Student: The target is bacterial selenophosphate synthetase: MSENSIRLTQYSHGAGCGCKISPKVLETILHSEQAKFVDPNLLVGNETRDDAAVYDLGNGTSVISTTDFFMPIVDNPFDFGRIAATNAISDIFAMGGKPIMAIAILGWPINKLSPEIAREVTEGGRYACRQAGIALAGGHSIDAPEPIFGLAVTGIVPTERVKKNSTAQAGCKTVPDETAGDRRSYHG

The starting minibinder is: PDPFEFLSEDEWKRQRRFLMADMFKILRRSDNDDAIEFLAERHSFDDEDDRKVLREALELFERR

Modelled complex:
Amino acid sequence: MSENSIRLTQYSHGAGCGCKISPKVLETILHSEQAKFVDPNLLVGNETRDDAAVYDLGNGTSVISTTDFFMPIVDNPFDFGRIAATNAISDIFAMGGKPIMAIAILGWPINKLSPEIAREVTEGGRYACRQAGIALAGGHSIDAPEPIFGLAVTGIVPTERVKKNSTAQAGCKTVPDETAGDRRSYHG
Amino acid sequence: PDPFEFLSEDEWKRQRRFLMADMFKILRRSDNDDAIEFLAERHSFDDEDDRKVLREALELFERR
């Protein structure tokens, strides 16, 4: 079996690039009529899905939790794994943080693509984690119609140095209805 | 080293730039402009230095 002959993008619709849910559709999915759970220590919430959540531990340190995954956007399995993991890890840095560990998210069409190719993807992810100085400490996998890979990454940041990416800053700055008491963005 | 020790500002910038450069090096090897654009849309540009690095990487890919 030759990894160099496989073209992973052939197994994802839109070659992976079309898998992003539009902001309008995401707003519908995340909308909730349940009573909002408000935690003042949750400094950055899920108003901006592209970013991490940041929780103030109360001792000058905040914890960052992020997750990101997508379908293949390059053909080589090892490179796909490296790219997906690096992208997820970079979300910790985008918040001003330091990554400390990651776990994998894997979806694999086991009837279409061999598990050996999936292993190459996870090896790419493990390589990226090693380059970032963290362990790929576990994961979860499912049988899925198209391949998916990414990470959930945990990081830490001094609470005073929390950074926001442009989408998080926009969402956190002033979802207009939130500052007026509306809670639509807390629950999506 | 203490796993809970924070990065200095300079270390944080270096490590983030290393990750971005590593990712775009792989993308350059794959010669996939659509993947480059996809990943560029997903990244935060909170720092002018980071925005400059990404713009320069994108310009290099476009020149090919």

Tutor: All structures and binding effects here are inferred by computation, not observed.

Student: What does the first round, p.Arg42Lys + p.Asp46Arg, do in the binder's second helix?

Tutor: The starting design has no reliable placement, so its contacts are unknown. The pair is expected to help, and stays. Lys42 forms salt bridges with target Asp68 and Asp91, and Arg46 with target Asp51. Positive charge probably suits this acidic patch.

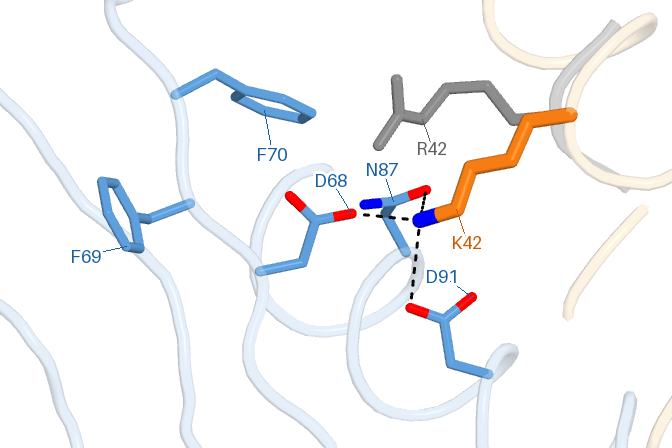
p.Arg42Lys near target Asp68, Asn87 and Asp91, with the old side chain gray, the new orange and the target blue. Dashes in these pictures mark polar contacts in a single prediction; the description keeps to bonds found in a majority of the models.

Student: And p.Leu7Asn + p.Asp47Glu, both in loops?

Tutor: Leu7 rests against target Lys98, and Asp47 pairs with target Lys163. The modelled interaction gets weaker, so both are dropped. The binder shifts and neither replacement holds a contact, which may explain the loss.

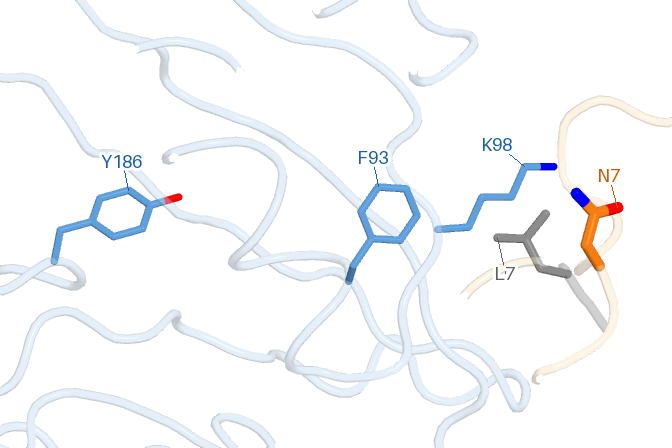
p.Leu7Asn near target Phe93 and Lys98.

Student: What about p.Ser8Thr + p.Ser30His?

Tutor: Loop residue Ser8 has no lasting contact, while Ser30, in the first helix, meets target Val74. This version is superior by the score and is kept. Thr8 only grazes the target, but His30 adds target Asn76 and a hydrogen bond to Asp79, plausibly through its longer reach.

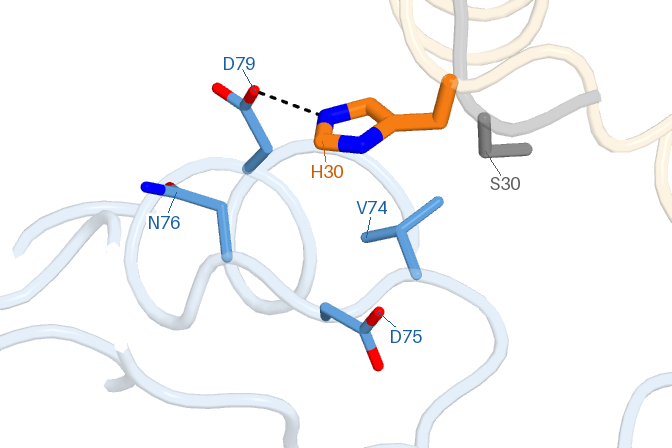
p.Ser30His near target Val74, Asn76 and Asp79.

Student: Next comes p.Phe4Gly + p.Arg16Phe.

Tutor: Phe4 lies on target Ile156. Arg16 covers target Phe93 and Ala94, close to the likewise positive Lys163. The swaps are predicted to boost binding and carry forward. The binder repositions, with Gly4 brushing target Lys98 and Phe16 still covering Phe93 and Ala94. Relief from charge repulsion may contribute.

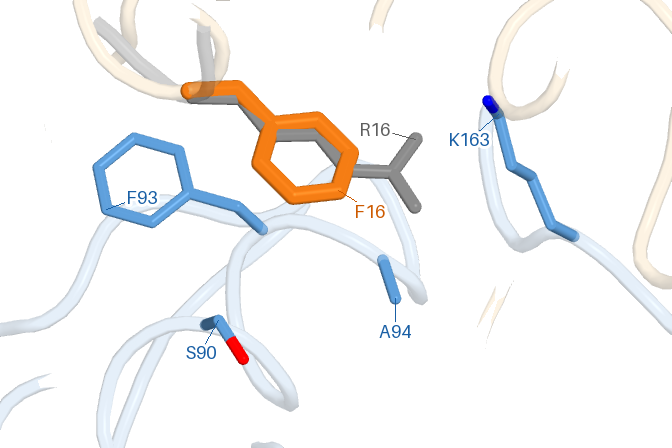
p.Arg16Phe near target Phe93, Ala94 and Lys163.

Student: How does p.Phe38Arg + p.Phe45Gly + p.Lys52Asn fare?

Tutor: Only Phe38, in the second helix, has steady contacts, with target Cys17 and Lys20. The modelled interaction gets stronger, and all three stay. Arg38 hydrogen-bonds to the Cys17 backbone, and binder Asn32 to that of target Gly16. These bonds may help, though no swap is isolated.

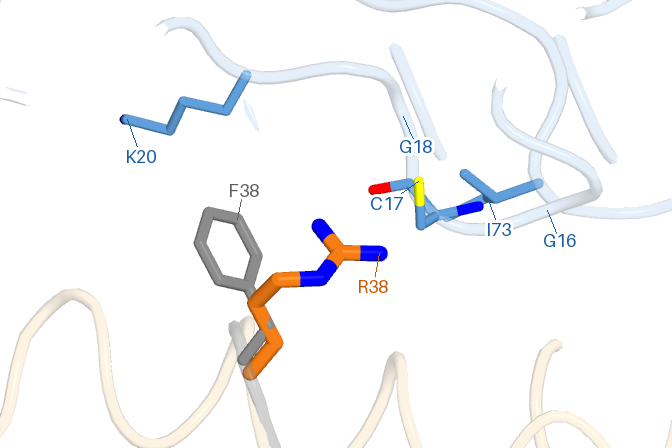
p.Phe38Arg near target Gly16, Cys17 and Lys20.

Student: And p.Leu7Tyr + p.Asn32Val + p.Asp50Ile?

Tutor: Leu7 touches target Lys98 and Arg161, Asn32 bonds to the backbone of target Gly16 and Ile73, and binder Asp50 meets target Ala94. Predicted binding hardly moves, so none is kept. The binder shifts, Tyr7 reaches target Phe93, Ile50 retains Ala94 and Val32 loses contact. Gains and losses perhaps cancel.

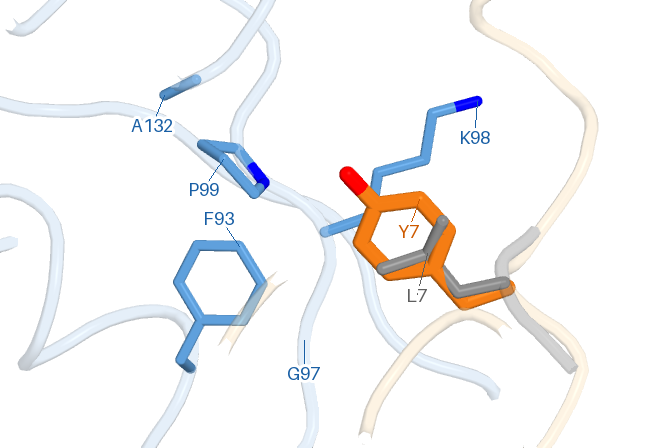
p.Leu7Tyr near target Phe93 and Lys98.

Student: What does p.Glu5Trp do alone?

Tutor: Glu5, in the opening loop, hydrogen-bonds through its backbone to target Lys98. The score is level, and Glu5 stays. Tryptophan preserves that bond, which needs no particular side chain, and adds contact with target Ile156, apparently worth little.

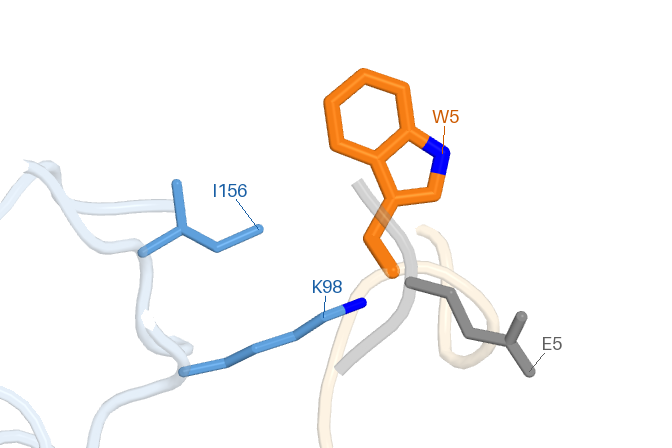
p.Glu5Trp near target Lys98 and Ile156.

Student: What about p.Trp12Leu + p.Leu27Ile in the first helix?

Tutor: Trp12 sits against target Phe93 and Gly96, hydrogen-bonding to the Phe93 backbone. Leu27 touches target Ile73 and Ile83. This pair is expected to hurt and is discarded. Both replacements keep those neighbors, but Leu12 lacks the ring NH for the bond, a possible cause.

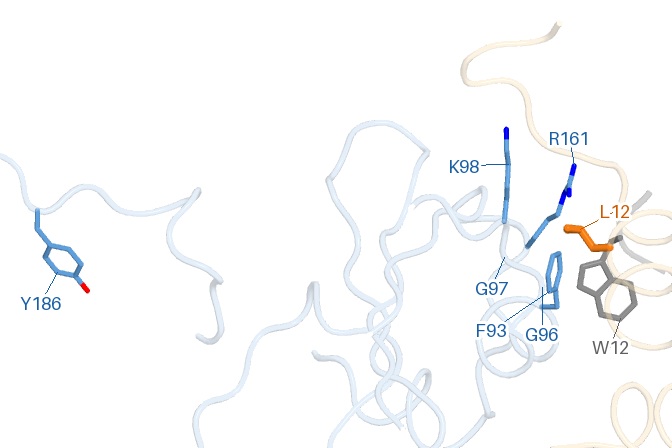
p.Trp12Leu near target Phe93 and Gly96.

Student: And p.Asp49Trp + p.Asp50Lys in the third helix?

Tutor: Asp49 has no regular partner, and binder Asp50 touches target Ala94. The result is inferior by the score and is set aside. Both newcomers meet Ala94, with Lys50 bonding to its backbone, but binder Asp47 loses its salt bridge to target Lys163. A more positive surface may suit that lysine poorly.

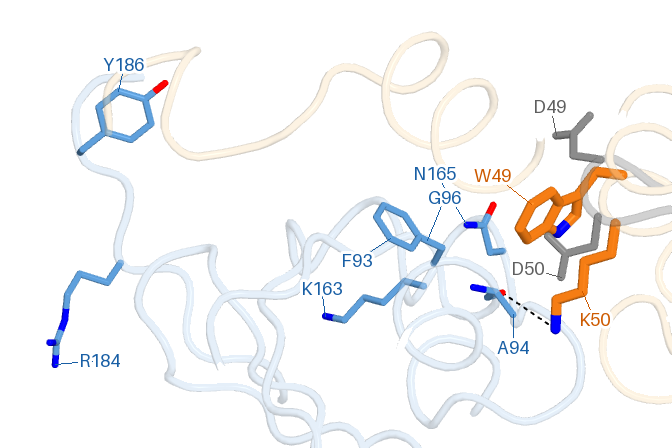
p.Asp49Trp + p.Asp50Lys near target Ala94 and Lys163.

Student: Then p.Asn32Leu + p.Phe61Val?

Tutor: Asn32 has its bonds to target Gly16 and Ile73, while Phe61 makes no steady contact. The pair is predicted to boost binding and joins the best design so far. Leu32 nestles against Ile73, a nonpolar match that valine may have been too short for. Val61 stays clear of the target but could also contribute.

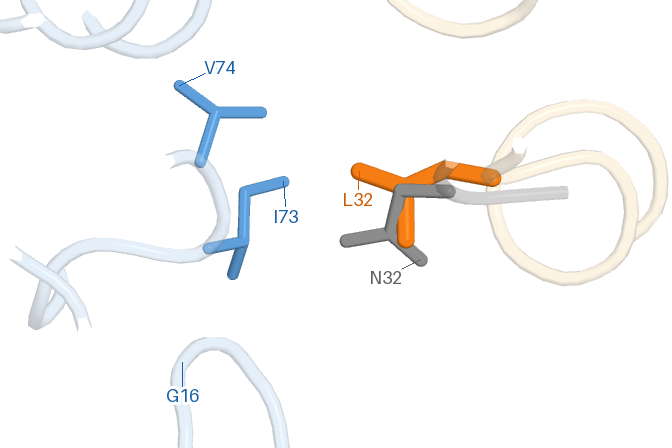
p.Asn32Leu near target Gly16, Ile73 and Val74.

Student: How about p.Leu19Ala + p.His43Phe + p.Arg46Asp?

Tutor: Leu19 contacts target Thr86, Ile89, Ser90 and Phe93, and His43 hydrogen-bonds to Ser90. Arg46 bridges target Asp50 and Asp51. The modelled interaction is about unchanged, and the swaps are left out. Ala19 keeps only Phe93 and Asp46 loses contact, but Phe43 spreads over target Asn87, Ser90, Asp91 and Ala94, perhaps compensating.

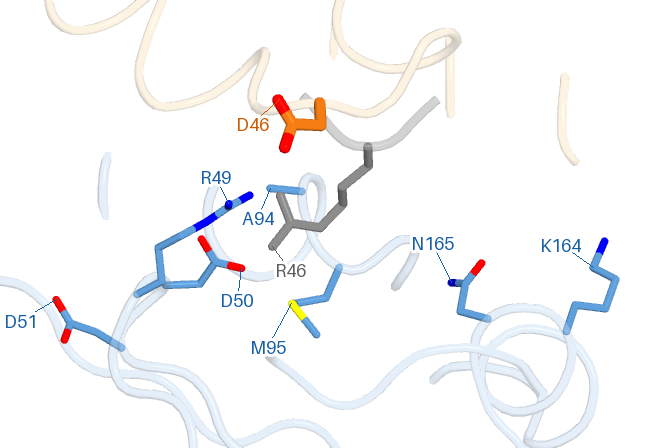
p.Arg46Asp near target Asp50, Asp51 and Asn165.

Student: And p.Trp12Phe + p.Leu32Gly?

Tutor: Trp12 now touches target Lys163 as well as Phe93 and Gly96, and Leu32 lies on target Ile73. The pair is expected to hurt greatly and is rejected. Phe12 loses Lys163 and the Phe93 backbone bond, while Gly32 holds nothing. Weakening both ends of the first helix may be the reason.

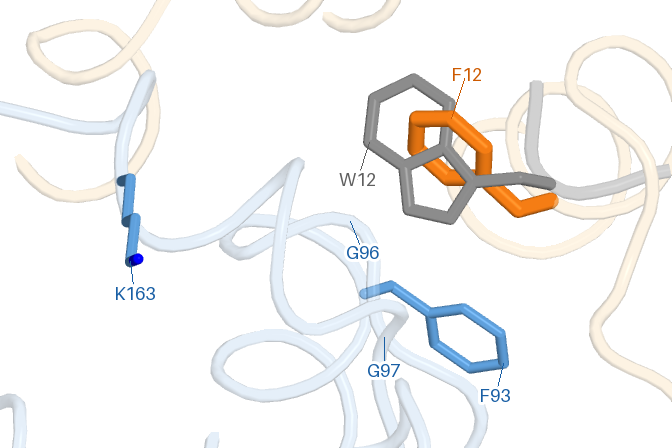
p.Trp12Phe near target Phe93, Gly96 and Lys163.

Student: What happens with p.Asp22Glu + p.Met23Arg?

Tutor: Midway along that helix, Asp22 pairs with target Arg82, and Met23 lies against target Thr86 and Asn87. The modelled interaction gets much weaker, so neither survives. Glu22 keeps the salt bridge, and Arg23 adds hydrogen bonds to target Asn87 and Ser90. Burying its charge may be costly, and binder His43 loses its own Ser90 bond.

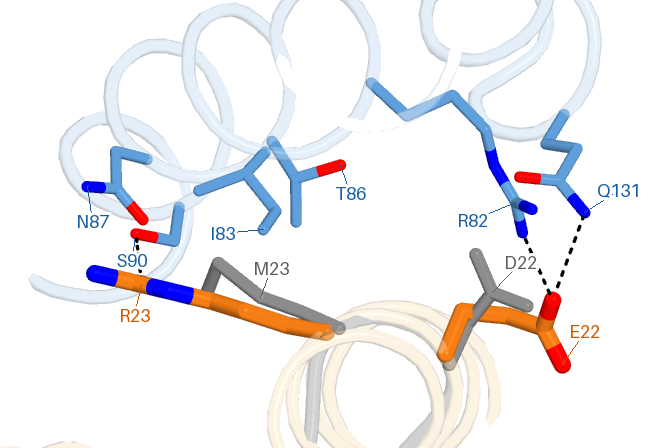
p.Asp22Glu + p.Met23Arg near target Arg82, Thr86, Asn87 and Ser90.

Student: And p.Glu5Met + p.Gln15His?

Tutor: Glu5 has its backbone bond to target Lys98, and Gln15 touches target Phe93. Binding is predicted to stay similar, so the design stands. Both contacts persist, and Met5 reaches target Ile156, like tryptophan with no evident benefit.

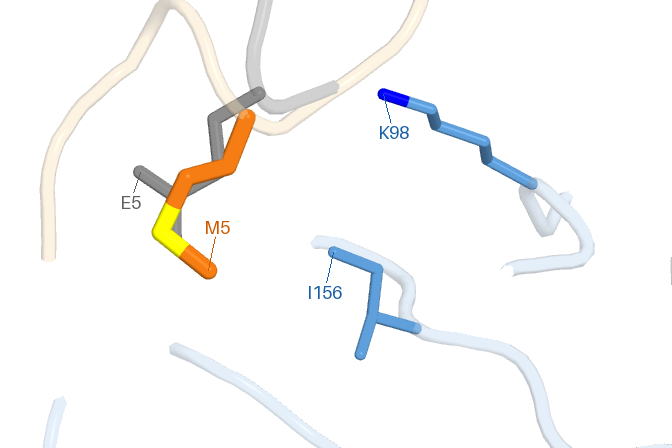
p.Glu5Met near target Lys98 and Ile156.

Student: What about p.Arg29Glu + p.Arg46Ile?

Tutor: Arg29, in the first helix, pairs with target Asp79 near Arg82, and Arg46 with target Asp50 and Asp51. The variant is far inferior by the score and is abandoned. It has no dependable placement, so its contacts are unknown. Since Arg46 was replaceable in another combination, I suspect Glu29 facing Asp79, or the double loss.

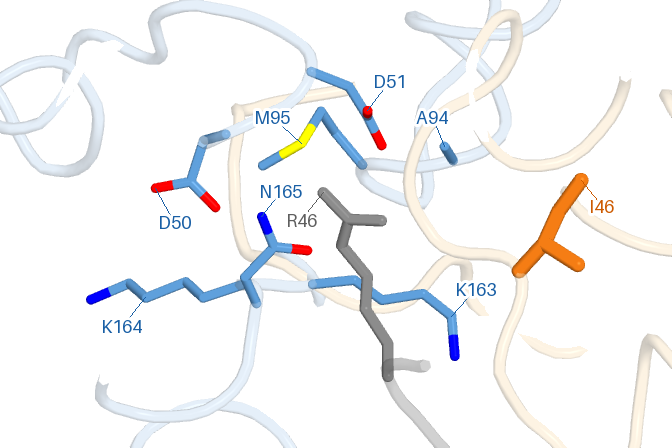
p.Arg46Ile, laid onto the earlier design's pose, near target Asp50, Asp51 and Lys163.

Student: How does p.Phe6Tyr + p.Leu27Lys fare?

Tutor: Phe6 sits among target Thr61, Ile156, Val157 and Pro158, and Leu27 against target Ile83. These swaps are predicted to diminish binding sharply and are dropped. Those contacts remain, and Tyr6 adds a hydrogen bond to Thr61, so contacts alone don't explain it. Polar groups may be costly in these largely nonpolar spots.

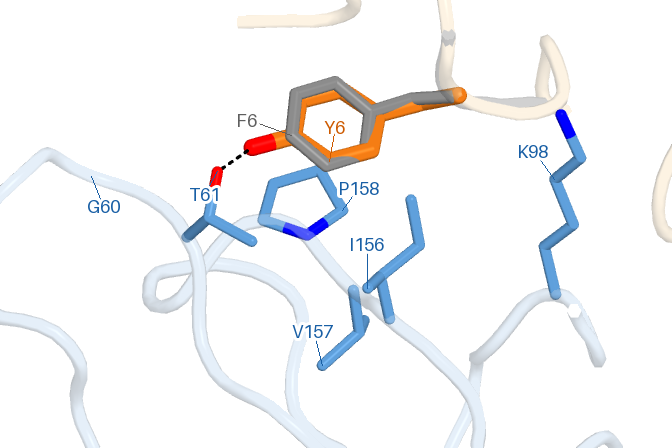
p.Phe6Tyr near target Thr61, Ile156, Val157 and Pro158.

Student: And p.Leu32Ser + p.His43Pro?

Tutor: Leu32 leans on target Ile73, and His43 bonds to target Ser90. The modelled interaction weakens, and both originals stay. The binder shifts, both replacements merely skim the target, and Arg46 loses its salt bridges. Proline may distort the second helix.

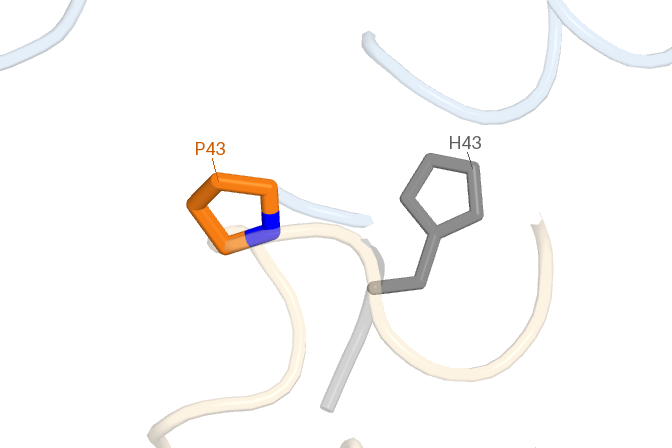
p.His43Pro, with the old binder laid onto the new pose and no target residue close enough to draw.

Student: What does p.Asp50Asn do?

Tutor: Binder Asp50 now forms a salt bridge with target Lys163. The swap is expected to help and is kept. Asn50 hydrogen-bonds to the target's Ala94 backbone, while binder Asp47 and Asp49 pair with Lys163. Lys50 made such a bond in a losing pair, so the advantage may lie in bonding without a charge.

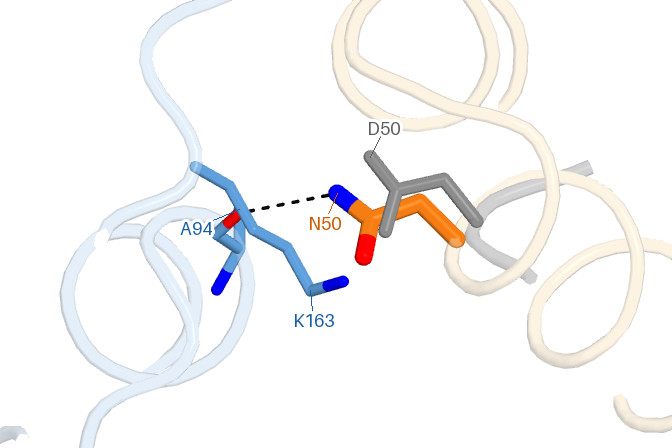
p.Asp50Asn near target Ala94 and Lys163.

Student: Which design is best overall?

Tutor: This one, far superior to the start by the score and with a confidently predicted interface: PDPGEFLTEDEWKRQFRFLMADMFKILRRHDLDDAIERLAEKHSGRDEDNRNVLREALELVERR

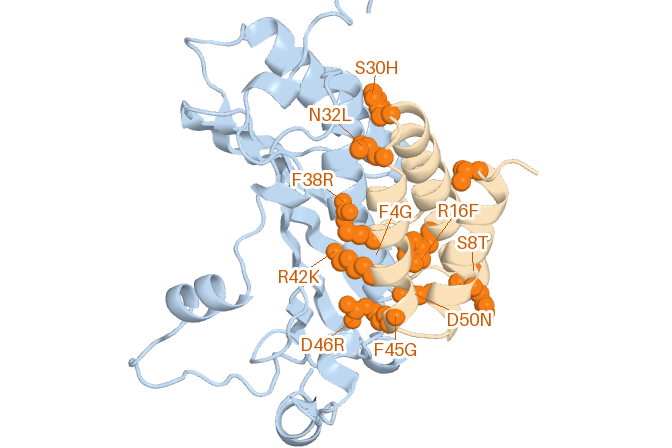
The final complex, with the target pale blue, the binder pale orange and side chains differing from the start as orange spheres.

Student: So what does this target want from a binder?

Tutor: The predictions favor a helix laid along target residues 79 to 94, with nonpolar Phe16, Leu19, Met23, Ile26 and Leu27 facing it and Trp12 bonding to the target's Phe93 backbone. On either side, Phe6 covers target Ile156 to Pro158, and Leu32 meets target Ile73.

They also favor complementary polar groups: Asp22 for target Arg82, Arg29 and His30 for target Asp79, His43 for target Ser90, and Lys42 and Arg46 for target Asp50, Asp51 and Asp91. Acidic residues suit target Lys163, with neutral Asn50 beside target Ala94. Larger nonpolar side chains at binder position 5 offer little.

They disfavor replacing Trp12, positive charge at binder positions 23, 27 or 50, an acid at 29, glycine or serine at 32, and proline at 43, though each warning rests on swaps made in pairs.